# Substitutions in a minibinder against an Acidobacteriota aldolase

The target was the bifunctional 4-hydroxy-2-oxoglutarate aldolase/2-dehydro-3-deoxy-phosphogluconate aldolase from Acidobacteriota.

Target sequence: MKKETVLSFIRDVGIVPVVRTNSAESAIRSIEAIYRGGIRAAEITMTVPGAIKALEKVADQFGDKIVLGAGTVLDPETARVCMLAGAEFFVTPALRVSTIEMAKRYSKVICPGALTPTEVMTAWDAGADIVKIFPCGNVGGPKYIKALKAPFPHIEMIPTGGVNLETAGEFLKAGACAVAVGGELVDAKTIAEGKFDVFEERARKYLEVIARTRSEMKAAAAA

Starting minibinder sequence: MSEGERKLEELRELMGDTLRFRLMEAILYEVKKHPDDSNLEDLKEQVEELAAIAFAENRGREKAMELIKLGEETFDAFHEEGLNS

Predicted starting complex, target first:
Amino acid sequence: MKKETVLSFIRDVGIVPVVRTNSAESAIRSIEAIYRGGIRAAEITMTVPGAIKALEKVADQFGDKIVLGAGTVLDPETARVCMLAGAEFFVTPALRVSTIEMAKRYSKVICPGALTPTEVMTAWDAGADIVKIFPCGNVGGPKYIKALKAPFPHIEMIPTGGVNLETAGEFLKAGACAVAVGGELVDAKTIAEGKFDVFEERARKYLEVIARTRSEMKAAAAA
Amino acid sequence: MSEGERKLEELRELMGDTLRFRLMEAILYEVKKHPDDSNLEDLKEQVEELAAIAFAENRGREKAMELIKLGEETFDAFHEEGLNS
């Protein structure tokens, strides 16, 4: 899939599920449920046991029907392995320029983690496609995104940490191009109970919130 | 010193007295203060990710996974202590 198509899709869908599970099987089943709910993007974190095999299986099963990424990518070597396994975008927990360079070398979408204005600028200057703002809820949530966007209207931002059904719309209104949602969408207790259909339902609710929010933003801009 | 506070000091020694460590510390004490908070899974994931960030300067996935595990254990200890208060 071309880089521009991946980036455009992330902005259009407005949400990236962060799949952190205790097995490759649980990660795949969670993504299947999220996909049935209508969210056709997901990142599998490298903390998932068998994460590379999970990436391969999801890529084989869904092909271009899903925009698949890898999260908790700590170095360029891991990014390259994830690319070969079928990941189309990479989310890092922190700023590491060599990982950004690896993604750019192969024309892949990179979302490096940052928090402070200097880190955000540094990530963008190094070639970030979207800057992951983490842990956003801990520093003011949507208000913090709005504060960053004031000097940096040109920087695309995806908040992580503190995103749920009640805050996702506020993050978008604050200027985020998309939101990343982990345990408020995919949680270990629900997986342990085998209730994967809950993730399908939650995915639908997030899409409803995003659609409603974007409709409200369009209406406000026209007034 | 509680078990949670002992593990937190171990985290401080490994991560340093950094912005990310102080954010983690704030989350852990919030979990202890409000152990019935419905956002526990999100907060635990934040602790794990903050521990992972500490490895940008350290090499090797093994060390990253060790710090992530310590972060998880510290979270569980703080949460349990909050439930017993």

All structures were predicted, and the binding outcomes were computed from their interfaces rather than measured.

## Step 1. L19Q

The substitution L19Q, in binder helix 2, ranked worse than the starting design, which remained the baseline. Glutamine put a polar amide in place of a hydrophobic side chain. Neither design could be placed reliably on the target, so no contact accounted for the difference.

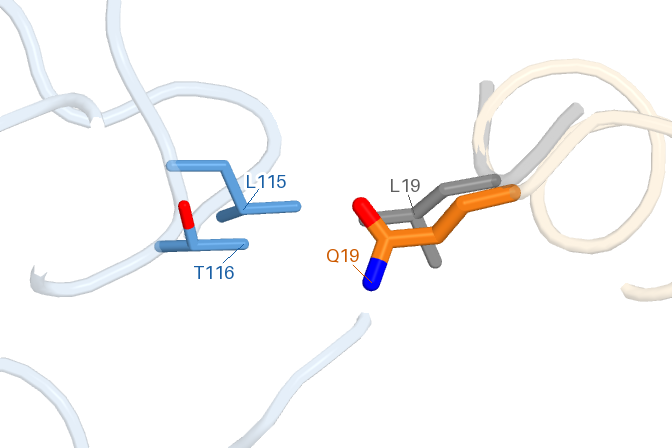
L19Q with target L115 and T116; in the close-ups, the old side chain is gray, the new one orange and the target residues blue. The close-ups each come from a single predicted structure, whose polar contacts are dashed; the discussion ignores those that don't recur across predictions.

## Step 2. R20E

Reversing a charge in binder helix 2 with R20E left the ranking about the same, and the substitution was not kept. The binding mode was uncertain with either charge, so the result said little about what this position would prefer in a well-formed interface.

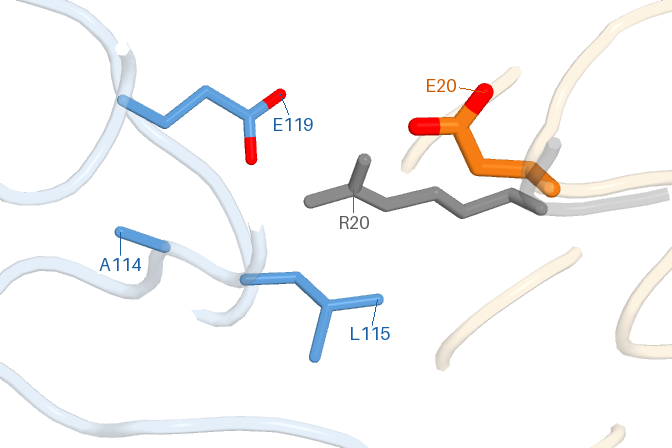
Binder substitution R20E with target A114, L115 and E119.

## Step 3. L23Q and I27H

Together, L23Q and I27H were predicted to weaken binding, and the baseline stood. Two aliphatic residues about a turn apart on binder helix 2 became more polar. Loss of hydrophobic surface may have mattered, but there was no dependable complex before or after, and the two effects could not be separated.

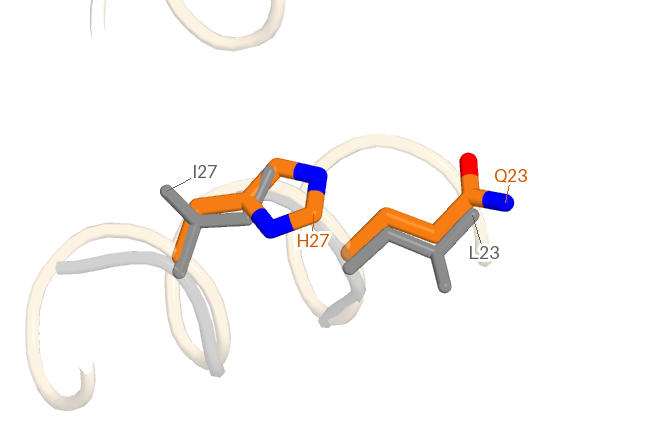
L23Q and I27H, with the old binder laid onto the new pose and no target residue near enough to be drawn.

## Step 4. Q46E and E48D

The helix 3 pair Q46E and E48D ranked worse and was discarded. The first added a negative charge to the binder with little change in shape, and the second shortened an acidic side chain. With the binder's placement unresolved in both designs, the cause remained unknown.

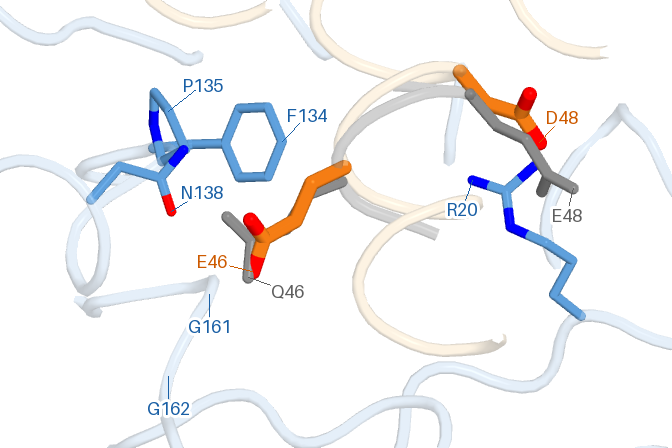
Q46E and E48D with target residues including R20, F134, G161 and G162.

## Step 5. R20V and I53L

Weaker binding was predicted when R20V in binder helix 2 was combined with I53L in helix 3, and neither was retained. Valine removed a charge and introduced a β-branched residue, which generally suits helices less well, whereas leucine changed the branching at position 53 but kept its bulk. Neither design gave trustworthy contacts to explain the outcome.

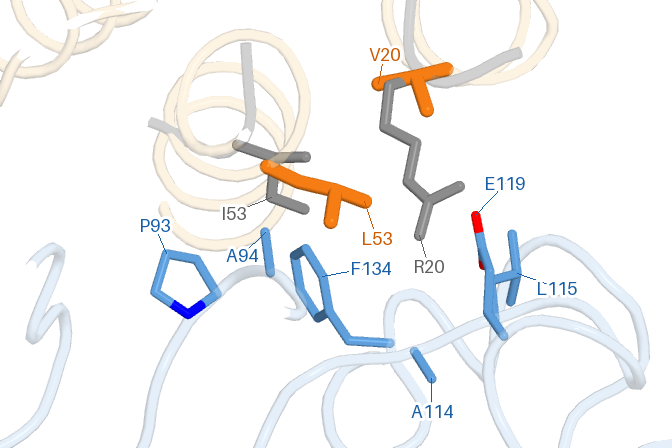
Binder substitutions R20V and I53L with target residues including P93, L115, E119 and F134.

## Step 6. L23A and S38L

The design carrying L23A in helix 2 and S38L in a binder loop ranked worse, leaving the baseline unchanged. Alanine removed most of a hydrophobic side chain, while leucine replaced a small polar residue of a kind common in loops. Either could have been responsible, and the binder's orientation was still undetermined.

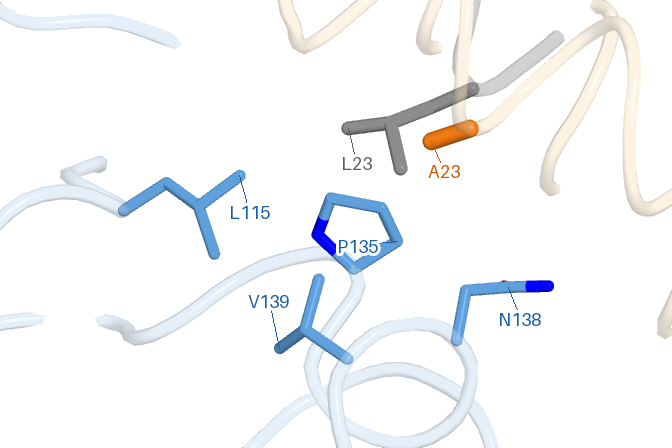
L23A with target L115, P135, N138 and V139.

## Step 7. L23Y

On its own, L23Y in binder helix 2 was predicted to weaken binding and was dropped. Again there was no reliable complex to inspect. Glutamine, alanine and tyrosine at this position had now all appeared in poorer designs, which hinted at a preference for a medium-sized aliphatic residue, although only tyrosine had been tested alone.

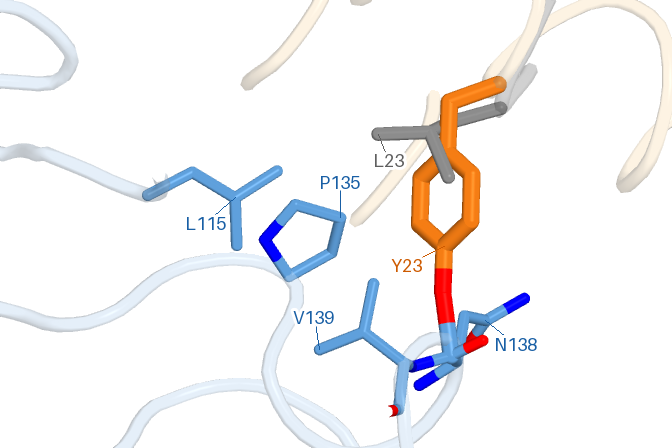
L23Y with target L115, P135, N138 and V139.

## Step 8. I53A

I53A, in binder helix 3, was predicted to strengthen binding greatly and became the baseline. The isoleucine design had lacked a well-defined position on the target, whereas the alanine design adopted one, with A53 resting against target P93.

Alanine favors helices, and its methyl group can make a close nonpolar contact with a proline ring. A plausible reading was that isoleucine had been too bulky here, and that trimming it allowed helix 3 to settle onto the target.

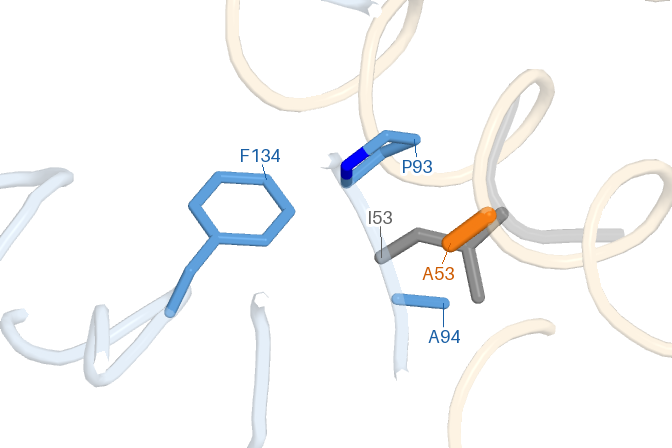
I53A with target P93, A94 and F134.

## Step 9. A53L

At the same binder position, A53L ranked far worse, so alanine was kept. Where A53 had met target P93 in a defined complex, the leucine design could no longer be placed with confidence. Because leucine forms helices readily and still fared poorly, as isoleucine had, size seemed a likelier explanation than helix preference.

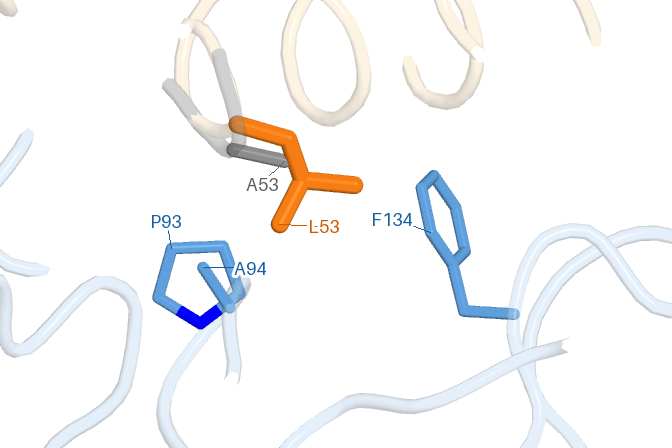
A53L with target P93, A94 and F134.

## Step 10. E41D

Shortening an acidic side chain in binder helix 3 with E41D ranked better and was carried forward. Both residues lay against target G183 and D187, but D41 also formed a hydrogen bond to the backbone of target A188.

The shorter side chain may have fitted this stretch of the target more neatly. It also brought its negative charge close to that of target D187, normally an unfavorable arrangement, so the contacts did not all point the same way.

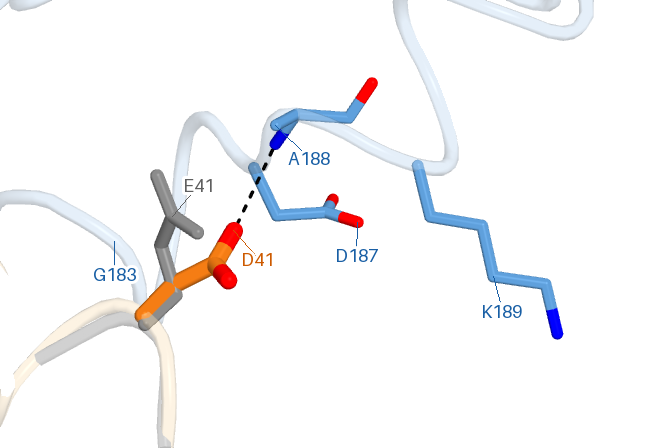
E41D with target G183, D187, A188 and K189.

## Step 11. L23I and R59G

L23I in helix 2 and R59G in a binder loop were together predicted to strengthen binding, and both entered the baseline. L23 had contacted target P135; I23 kept that contact and reached target N138 as well. R59 had had no consistent partner on the target, and G59 only grazed target R96.

Isoleucine preserved the aliphatic character of position 23 in a shape that may have better matched the surface beside the proline. Glycine could also have eased the geometry of the binder loop. Neither was tested alone, so the gain belonged to the pair.

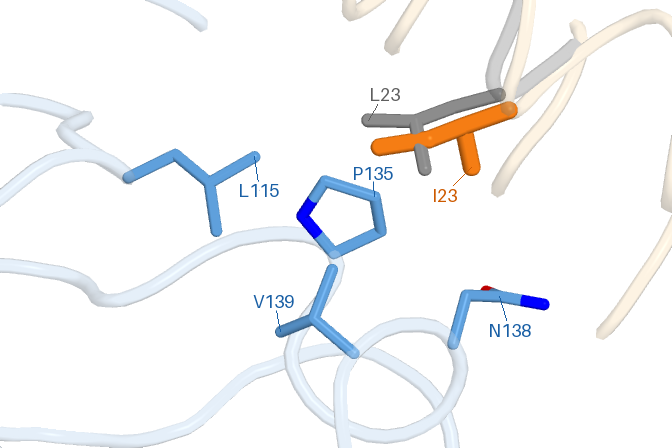
L23I with target L115, P135, N138 and V139.

## Step 12. R20W and A53Y

Two aromatic substitutions in the binder, R20W in helix 2 and A53Y in helix 3, ranked far worse and were rejected. Binder R20 had formed a salt bridge with target E119, whereas W20 merely lay against it. Y53 kept the contact with target P93, extended to target A94 and F134, and hydrogen-bonded to target E119.

These additions came with losses along helix 3: binder E48 no longer packed against target R20, nor binder E49 against target T72 and P93. Tyrosine may have wedged the helix away, in keeping with the other large residues at position 53, but the missing salt bridge could also have contributed.

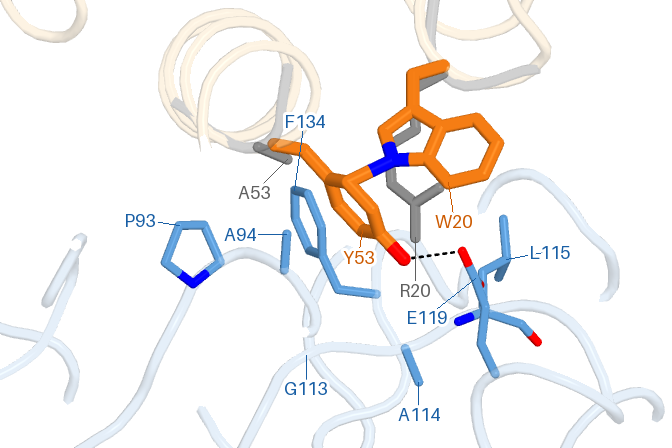
Binder substitutions R20W and A53Y with target residues including P93, A94, E119 and F134.

## Step 13. D41E and Q46E

Combining D41E and Q46E in binder helix 3 was predicted to weaken binding, and the baseline was retained. E41 still touched target D187 but lost the contact with G183 and the hydrogen bond to A188. E46 sat against target F134 and G161, as Q46 had, and gained a hydrogen bond to the backbone of target G162.

Meanwhile, binder D42 lost its own hydrogen bond to target G162, so the new bond amounted to an exchange of partners. Undoing step 10 probably contributed to the decline, and the separate effect of Q46E remained unknown.

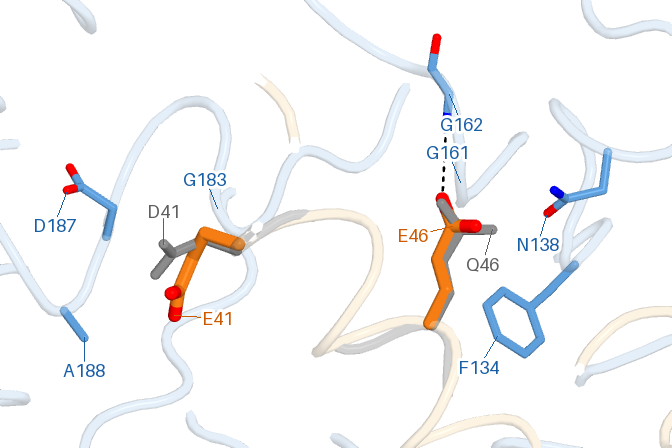
D41E and Q46E with target residues including F134, G162, G183, D187 and A188.

## Step 14. D42L

Much weaker binding was predicted for D42L in binder helix 3, which was not adopted. The aspartate had hydrogen-bonded to the backbone of target G162, while leucine leaned on target G183 and E184 instead. Elsewhere, binder I27 lost target N138, and binder D41 lost both its contact with target G183 and its close charge approach to D187. Binder A64 gained a contact with target L74.

Glycine-rich loops often expose backbone groups that a carboxylate can engage and a hydrocarbon side chain cannot. The scattered changes suggested that removing this polar anchor shifted the binder as a whole.

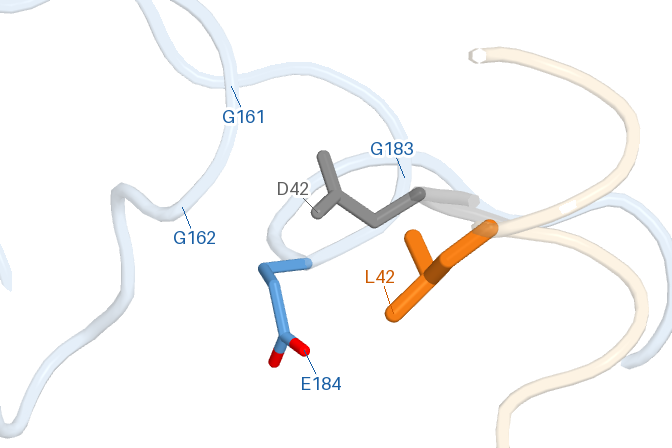
D42L with target G161, G162, G183 and E184.

## Step 15. L19Y

L19Y in binder helix 2 left predicted binding essentially unchanged, and leucine stayed in the baseline. L19 had contacted target L115. Tyrosine preserved that interaction, added contacts with target T116 and E119, and made a hydrogen bond to E119. These additions brought no clear benefit, perhaps because they only repaid the cost of removing polar groups from water.

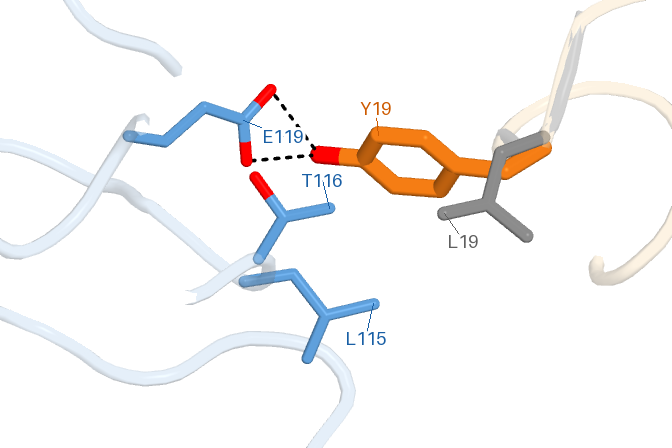
L19Y with target L115, T116 and E119.

## Step 16. L19R

L19R, at the same binder position, ranked far worse and was set aside. L19 had supplied a nonpolar partner for target L115, but with arginine the placement of the whole binder became uncertain. Given the decline with glutamine and the tolerance of tyrosine, the site appeared to need a largely hydrophobic, uncharged side chain.

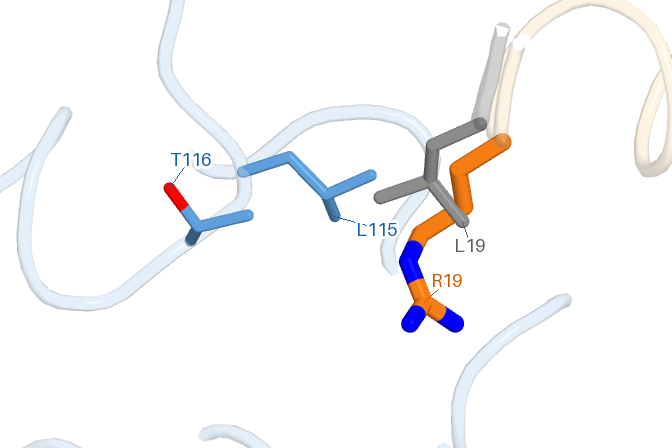
L19R with target L115 and T116.

## Step 17. D41W

With D41W in binder helix 3, the design ranked about level with the baseline, which kept aspartate. Tryptophan lay against target D187 and A188, giving up the contact with G183 and the backbone hydrogen bond but removing the charge repulsion with D187. Binder D42 also gained a contact with target E184.

These effects may have roughly cancelled. The position evidently had room for a large residue, and the hydrogen bond gained in step 10 was not indispensable.

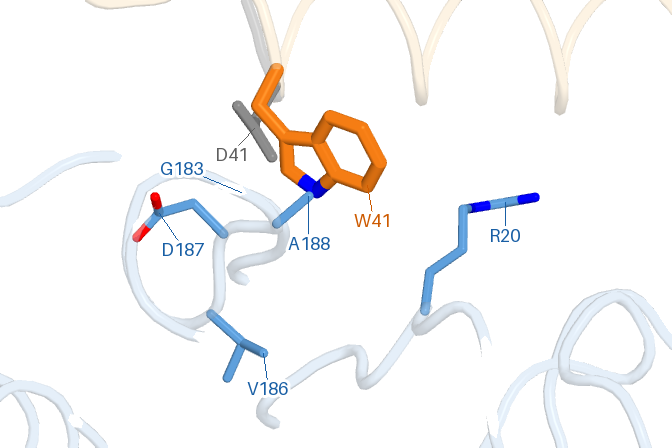
D41W with target R20, G183, V186, D187 and A188.

## The final design

The best design was the baseline established in step 11, carrying L23I, E41D, I53A and R59G. It ranked far better than the starting design and had a confidently predicted interface.

Final minibinder sequence: MSEGERKLEELRELMGDTLRFRIMEAILYEVKKHPDDSNLDDLKEQVEELAAAAFAENGGREKAMELIKLGEETFDAFHEEGLNS

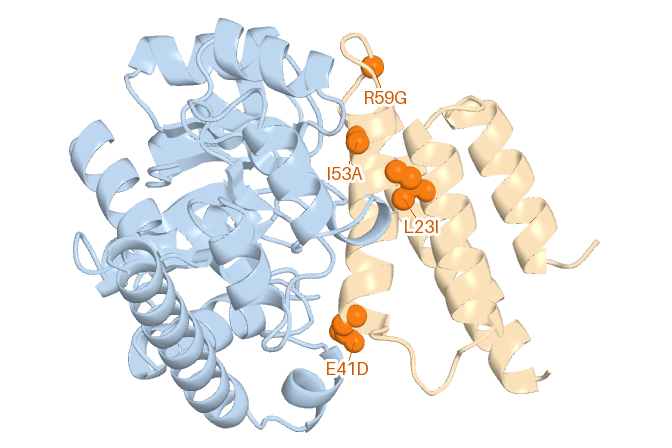
The whole final complex, with the target in pale blue, the binder in pale orange and the side chains that differ from the start as orange spheres.

## What the predictions favored against this target

The clearest preference was for a small residue at binder position 53, where alanine joined binder A52 against target P93. The rest of helix 3 carried much of the interface. Binder E48 and E49 formed salt bridges with target R20, and E49 also paired with target K132 and hydrogen-bonded to T72. Binder D41, D42 and E45 bonded to the target backbone at A188, G162 and G183, respectively. Aspartate was strongly favored over leucine at position 42, while position 41 accepted aspartate or tryptophan and did less well with glutamate.

On helix 2, the predictions favored leucine or tyrosine at position 19 against target L115 and, less certainly, a medium-sized aliphatic residue at 23 against target P135 and N138. Binder R20 supplied a salt bridge to target E119, though its value in the final interface was never isolated. Binder Q46 and L50 covered target F134, binder I27 met target N138, and I68 in binder helix 4 met target T47. The roles of these four, like those of binder E45, E48 and E49, rested on modelled contacts rather than single substitutions.

The predictions argued most strongly against bulk at binder position 53, arginine at 19 and leucine in place of the backbone-binding aspartate at 42. Overall, they favored a closely seated helix with acidic side chains facing the target's basic residues and exposed backbone, supported by compact hydrophobic contacts.